# Side-chain changes in a nanobody designed against ribosomal protein L29

A phenylalanine ring stands out on the helical surface of the target, 50S ribosomal protein L29 from Planctomycetota, among arginines, lysines, glutamines and small hydrophobic residues. The binder was a 124-residue nanobody. All structures and outcomes here were computed, and no affinity was measured.

Target: MLKDRSRIERQLTFSQQQLSVIEAKLETDGVTGKARTKNPVWRKLSAEHRQLRRRLYAVAALEKREADAAQRKADKANGVAAPVEA

Starting binder: QVQLQESGGGLVQAGGSLRLSCAASGRTSSINLVGWFRQAPGKEREFVATVLLQYDITVYADFVKGRFTLSRDNAKNMVYLQMNSLKPEDTAVYYCGAIDPEYQYPTEEGYDYWGQGTQVTVSS

The predicted pose of the binder on its target:
Amino acid sequence: MLKDRSRIERQLTFSQQQLSVIEAKLETDGVTGKARTKNPVWRKLSAEHRQLRRRLYAVAALEKREADAAQRKADKANGVAAPVEA
Amino acid sequence: QVQLQESGGGLVQAGGSLRLSCAASGRTSSINLVGWFRQAPGKEREFVATVLLQYDITVYADFVKGRFTLSRDNAKNMVYLQMNSLKPEDTAVYYCGAIDPEYQYPTEEGYDYWGQGTQVTVSS
Repeated sequence: MLKDRSRIERQLTFSQQQLSVIEAKLETDGVTGKARTKNPVWRKLSAEHRQLRRRLYAVAALEKREADAAQRKADKANGVAAPVEA
Repeated sequence: QVQLQESGGGLVQAGGSLRLSCAASGRTSSINLVGWFRQAPGKEREFVATVLLQYDITVYADFVKGRFTLSRDNAKNMVYLQMNSLKPEDTAVYYCGAIDPEYQYPTEEGYDYWGQGTQVTVSS
């Protein structure tokens, strides 16, 4: 289960720092924009960052589905009409 | 948890050289980013250099202009800052910091652990 949200968030923060370091190094070398995609370290770190973002999104989506299901179960048990949007 | 200890500071004449060391101890296997900062009296702490250990990528502050070189000894868990062509304006307390991806992200400079600092004084 992807229940260690805080661990994923810490890994994402560190992944962002690594990506920032490689991007600063490339900028010092005059490499910016699309030219960065030719650097293998940038590609690896960029891909790892995207993977962590996808994992965090998946955890959030699972949490939302579980919360919605629990709310529907509570609403059914209480006979409560569907919520009115504000 | 990680402990950092700086050493190698001292008094040196302008134009001289010093090598600072940052020794890491404790659970160091997850440390992946190490940096050097400095703080002169009455000034804010400023970035000097950092190394991304996994890829051996080093970035320096603009004021370094090739005078400092960051290196390491993996067998000893040491990171070094070789400082050449020192100027009086390099006078400061130098700190090393480290990032542990298994630790809570700190609010400033992005570093989880800090050493106590080592004084560098450059006389004219």

Numbering is sequential along each chain, rather than by an antibody scheme. Initially, binder N32 in CDR1 and I99 and P101 in CDR3 packed on target F14. In CDR2, binder T50, L52, Y55, I57 and V59 covered target Q18, V21, A24, K25, V41, K44 and L45. Each step changed the best design so far, called the reference.

## 1. N32F

Binder N32 lay against target F14. Replacing it with phenylalanine lowered predicted affinity, and the change was dropped. The variant had no reliable binding pose. Aromatic rings can pair favorably, but a rigid ring may not have fitted here.

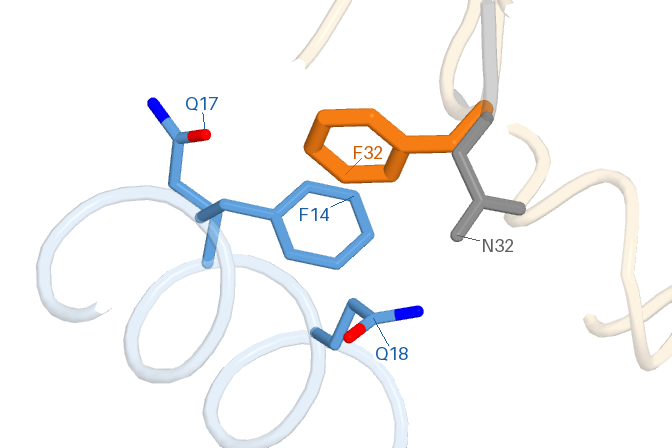
N32F near target F14, Q17 and Q18, with the old side chain gray, the new one orange and target residues blue. These views use one predicted model apiece and draw its polar contacts as dashes; the description keeps to bonds found in a majority of the models.

## 2. I99V

Binder I99 also packed on target F14. I99V likely made the binder tighter in the model, and the variant became the reference. Valine kept the contact, and binder L33 gained packing on target Q17. Removing one carbon may have let the loops settle closer.

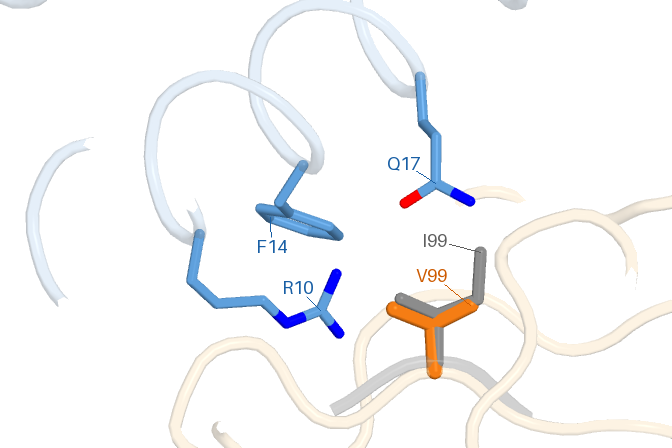
I99V with target R10, F14 and Q17.

## 3. L33Q/I57D

Binder L33 rested on target Q17, and binder I57 on target K25. Of the reference and L33Q/I57D, the reference was predicted to bind far better. No dependable pose emerged. Aspartate might have paired with the lysine, but both changes put polar groups in place of hydrophobic packing, and either could have been responsible.

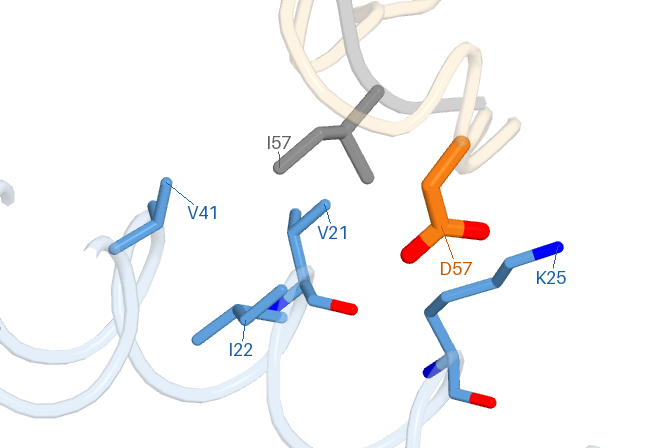
I57D with target V21, I22, K25 and V41.

## 4. L52Q

Binder L52 packed against target Q18 and V21. Glutamine here sharply reduced predicted affinity and was not kept. The binder could no longer be placed with confidence. An amide beside valine probably gave up its water without adequate compensation.

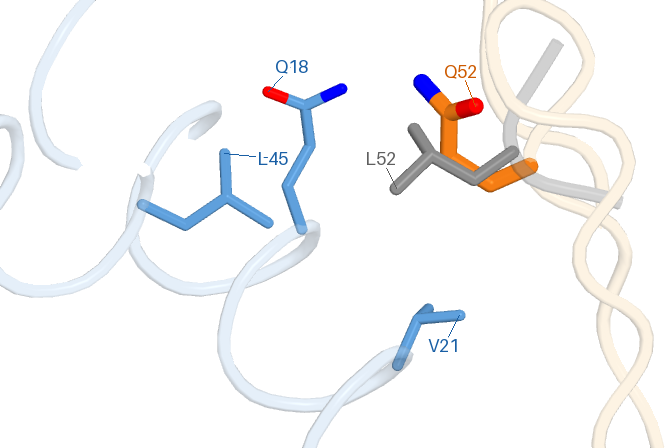
L52Q with target Q18, V21 and L45.

## 5. I57Y/V59Y

Binder I57 contacted target K25, while binder V59 covered target V21, A24 and K25. I57Y/V59Y was expected to make the binder much looser, so the reference stayed. The pose became uncertain. The large rings may have crowded the helix, though their effects were not separated.

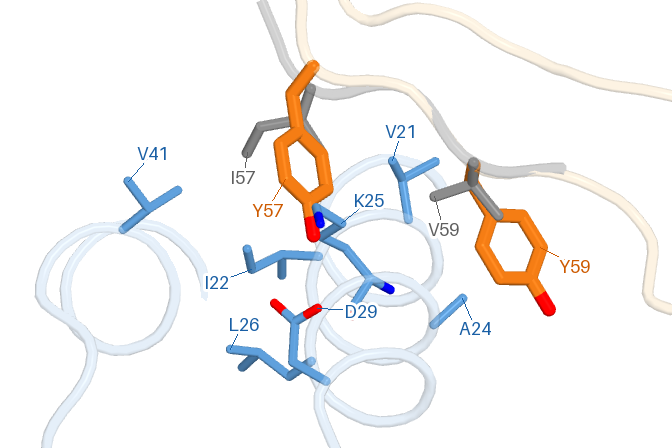
I57Y/V59Y laid onto the earlier pose, with target residues including V21, I22, A24, K25 and V41.

## 6. T58E/P101L

Binder T58 grazed target K25, and binder P101 packed on target F14. Between T58E/P101L and the reference, the prediction strongly favored the reference. The variant lacked a well-defined pose. Losing proline may have loosened CDR3, but the added charge in CDR2 could also have contributed.

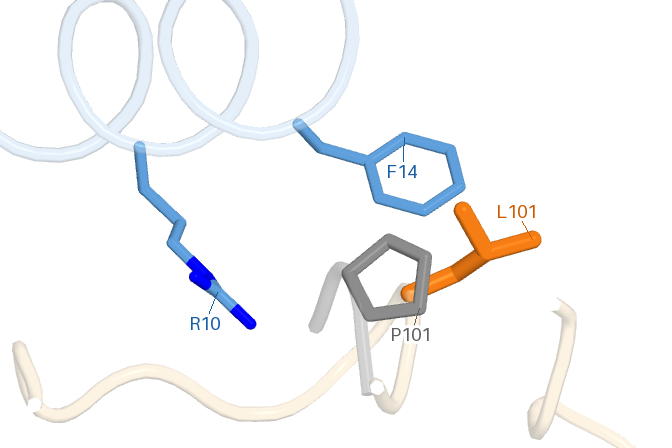
P101L with target R10 and F14.

## 7. D100S/Y103F

Binder D100 and Y103 each made a backbone hydrogen bond with target R10. D100S/Y103F lowered computed affinity and was discarded.

F103 kept its bond, whereas S100 only brushed R10. Binder I57 gained packing on target V41, but binder N32 lost a hydrogen bond to target Q18 and binder L33 left target Q17. Removing a negative charge near the arginine may have shifted the loop, although neither change was tested alone.

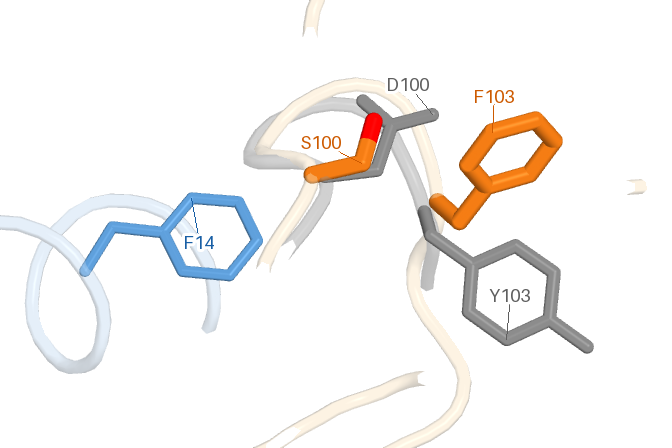
D100S/Y103F with target F14.

## 8. L52W/Q104D

Binder L52 sat on target Q18 and V21, and binder Q104 lightly touched target R10. L52W/Q104D likely made a far looser binder in the model and was set aside. No reliable pose was found. Tryptophan may have been too large, which together with step 4 would suggest a need for a medium-sized hydrophobic residue. The aspartate's share was unknown.

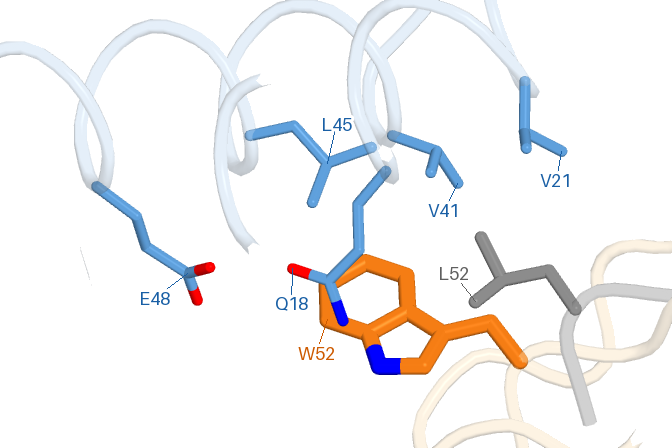
L52W with target Q18, V21, V41, L45 and E48.

## 9. N32K/V59S

Binder N32 packed on target F14 and hydrogen-bonded to target Q18, while binder V59 lay over target V21, A24 and K25. Of the two designs, N32K/V59S was predicted to bind far better, and it became the reference.

K32 kept the F14 contact without the hydrogen bond, and S59 only skimmed valine's former partners. Binder L33 moved from target Q17 to F14, and binder I57 gained target I22. Lysine's flexible chain may have fitted the ring as phenylalanine could not, and the small serine may have allowed a closer approach. Neither change could be credited alone.

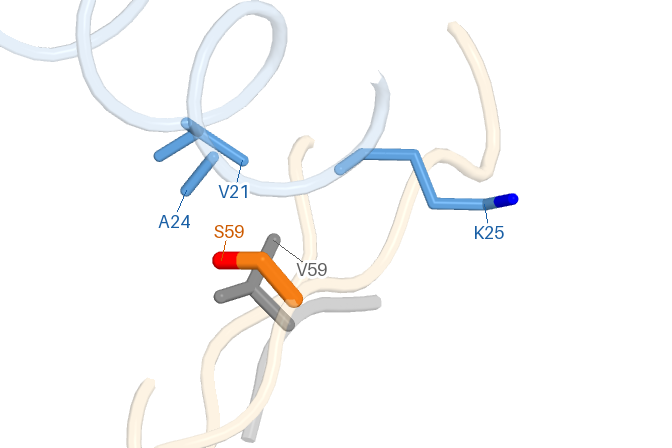
V59S with target V21, A24 and K25.

## 10. E102D

Binder E102 made only slight contact with target R7. Shortening it to aspartate left predicted affinity about unchanged, and the reference was retained. D102 had no persistent target contact, suggesting that the original touch had contributed little.

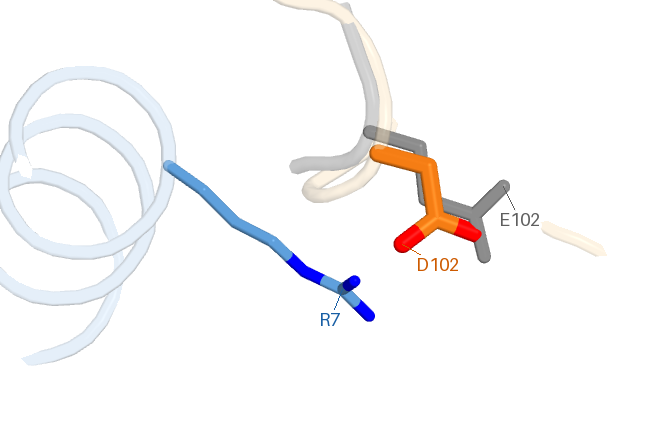
E102D with target R7.

## 11. P101R/E102D

Binder P101 packed on target F14 and made a backbone hydrogen bond to target Q11, while binder E102 grazed target R7. P101R/E102D was expected to loosen binding and was not adopted.

R101 still met F14 but lost the Q11 bond, D102 had no lasting contact, and binder L33 slipped from F14 back to target Q17. Because E102D alone was neutral, P101R was the likelier cause. It removed proline's rigidity and added positive charge near the target's arginines.

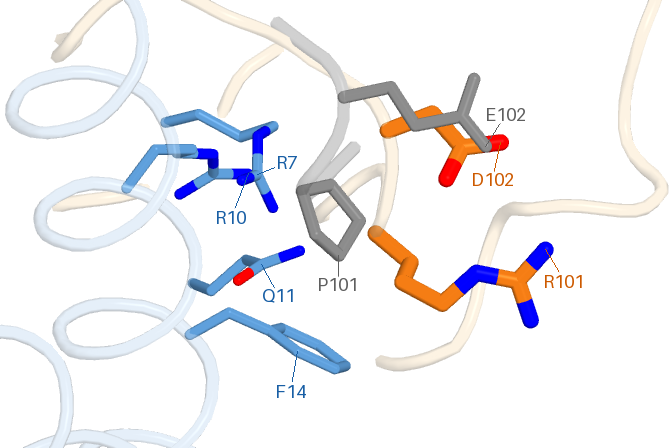
P101R/E102D with target R7, R10, Q11 and F14.

## 12. Y103W

Binder Y103 bonded to target R10 through its backbone. Neither Y103W nor the reference was the clearly better predicted binder, so tyrosine stayed. Tryptophan preserved the bond, as phenylalanine had, consistent with a contact that did not depend on the type of ring.

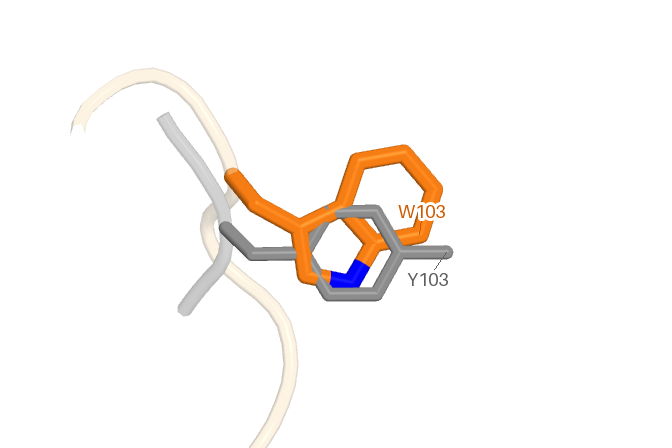
Y103W, with no target residue close enough to be drawn.

## 13. Y55R/Y103F

Binder Y55 packed on target V41, K44 and L45 and hydrogen-bonded to K44, while binder Y103 held its backbone bond to target R10. Y55R/Y103F greatly lowered predicted affinity and was dropped.

The variant could not be placed reliably. Since a pose had survived Y103F in step 7, Y55R was the more probable cause. It removed a ring from a hydrophobic patch and brought positive charge toward a lysine.

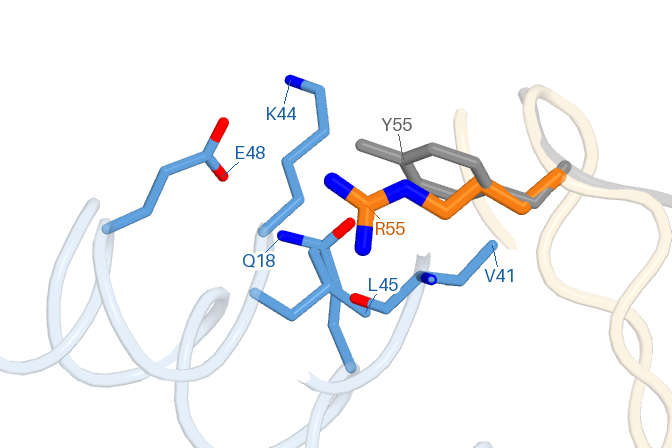
Y55R laid onto the earlier pose, with target Q18, V41, K44, L45 and E48.

## 14. L33I/Y105K

Binder L33 packed on target F14, whereas binder Y105 had no stable target contact. L33I/Y105K likely tightened binding in the model and became the reference. I33 remained on F14, and K105 likewise made no stable contact. Isoleucine's branching might have fitted better, but the contacts did not explain the gain or assign it to either change.

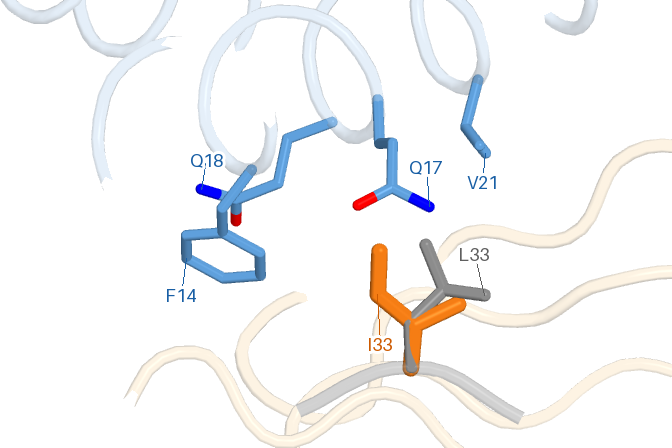
L33I with target F14, Q17, Q18 and V21.

## 15. T58S

Binder T58 lay at the fringe of the interface, just reaching target K25. The reference and T58S were predicted to bind about equally, and threonine was kept. Serine made the same slight contact, so the missing methyl group probably mattered little.

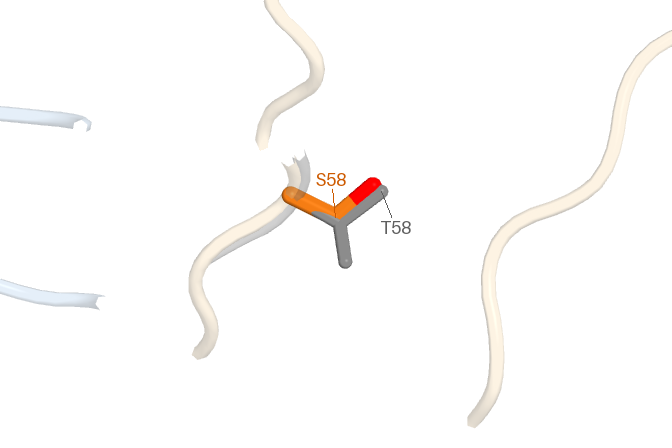
T58S, with no target residue near enough to be shown.

## 16. V99T/E102L

Binder V99 packed on target F14, and in this reference binder E102 formed a salt bridge with target R7. V99T/E102L kept computed affinity about the same and was not carried forward.

Threonine, similar in shape to valine, stayed on F14 and added a hydrogen bond to target Q17. L102 made no lasting contact. The new bond may have offset the lost salt bridge, or both may have been minor.

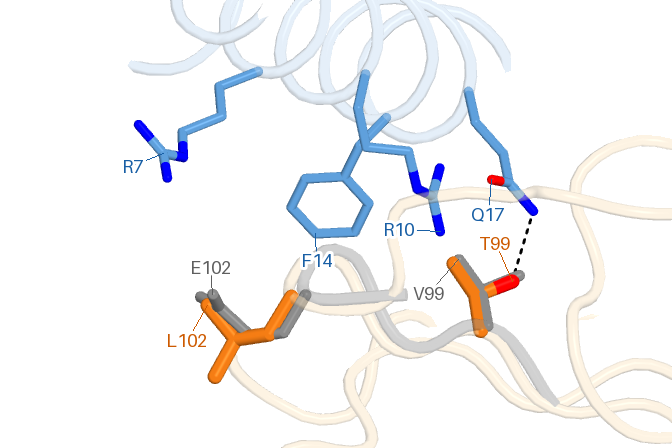
V99T/E102L with target R7, R10, F14 and Q17.

## 17. I33P

Binder I33 rested against target F14. I33P was expected to make the binder far looser, and the reference stood.

P33 had no steady contact, and the pose shifted. Binder K32, L52 and Y55 lost their packing on target F14, V21 and V41, respectively. Binder framework residues F37 and F47 instead met target A24 and V21, and binder E44 approached the like-charged target E27. Proline probably distorted CDR1 as well as removing packing on the ring.

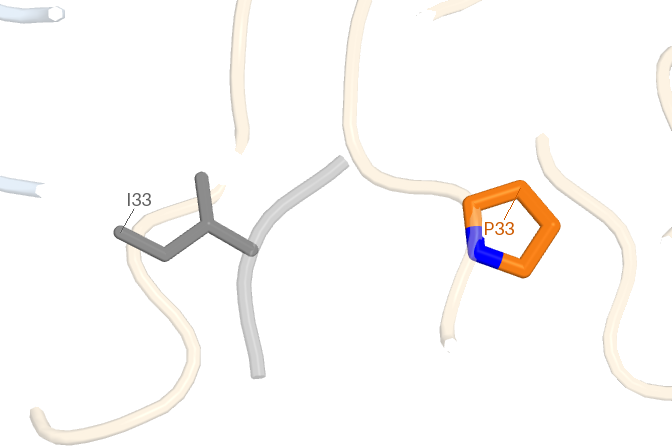
I33P with the old binder laid onto the new pose and no target residue close enough to be drawn.

## The resulting design

The best design, from step 14, carried N32K/L33I/V59S/I99V/Y105K. It had a confidently modelled interface and was predicted to bind far better than the start.

Final binder: QVQLQESGGGLVQAGGSLRLSCAASGRTSSIKIVGWFRQAPGKEREFVATVLLQYDITSYADFVKGRFTLSRDNAKNMVYLQMNSLKPEDTAVYYCGAVDPEYQKPTEEGYDYWGQGTQVTVSS

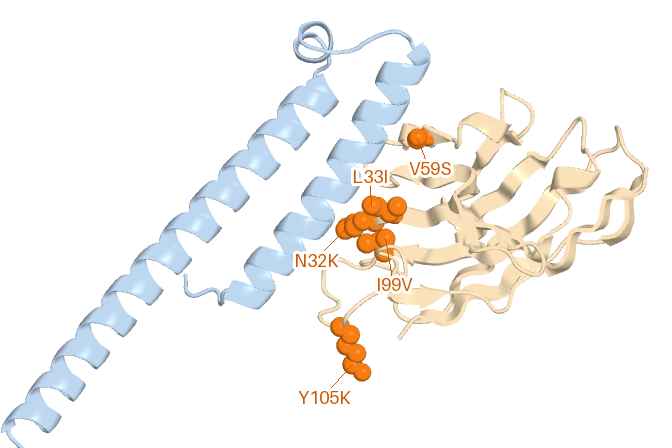
The final complex, with the target pale blue, the binder pale orange and side chains that differ from the start as orange spheres.

## What the predictions favored

The predictions favored surrounding target F14 with aliphatic surface: the lysine chain at binder position 32, isoleucine at 33, a small branched residue at 99 and proline at 101. In CDR2, they favored leucine at 52 on target Q18 and V21, tyrosine at 55 on V41, K44 and L45, and isoleucine at 57 on I22, K25 and V41, with a small serine at 59. Several of these preferences rested on paired changes.

At the polar end of the site, target R10 took backbone hydrogen bonds from binder D100 and Y103 and a salt bridge from binder D112, while the backbone of binder G110 bonded to target Q17. Binder positions 58, 102 and 103 tolerated conservative changes.

The predictions argued against phenylalanine at binder position 32, proline at 33 and glutamine at 52. Less directly, they disfavored bulky rings at 52, 57 and 59, charged residues at 55 and 57, and the loss of D100 or P101.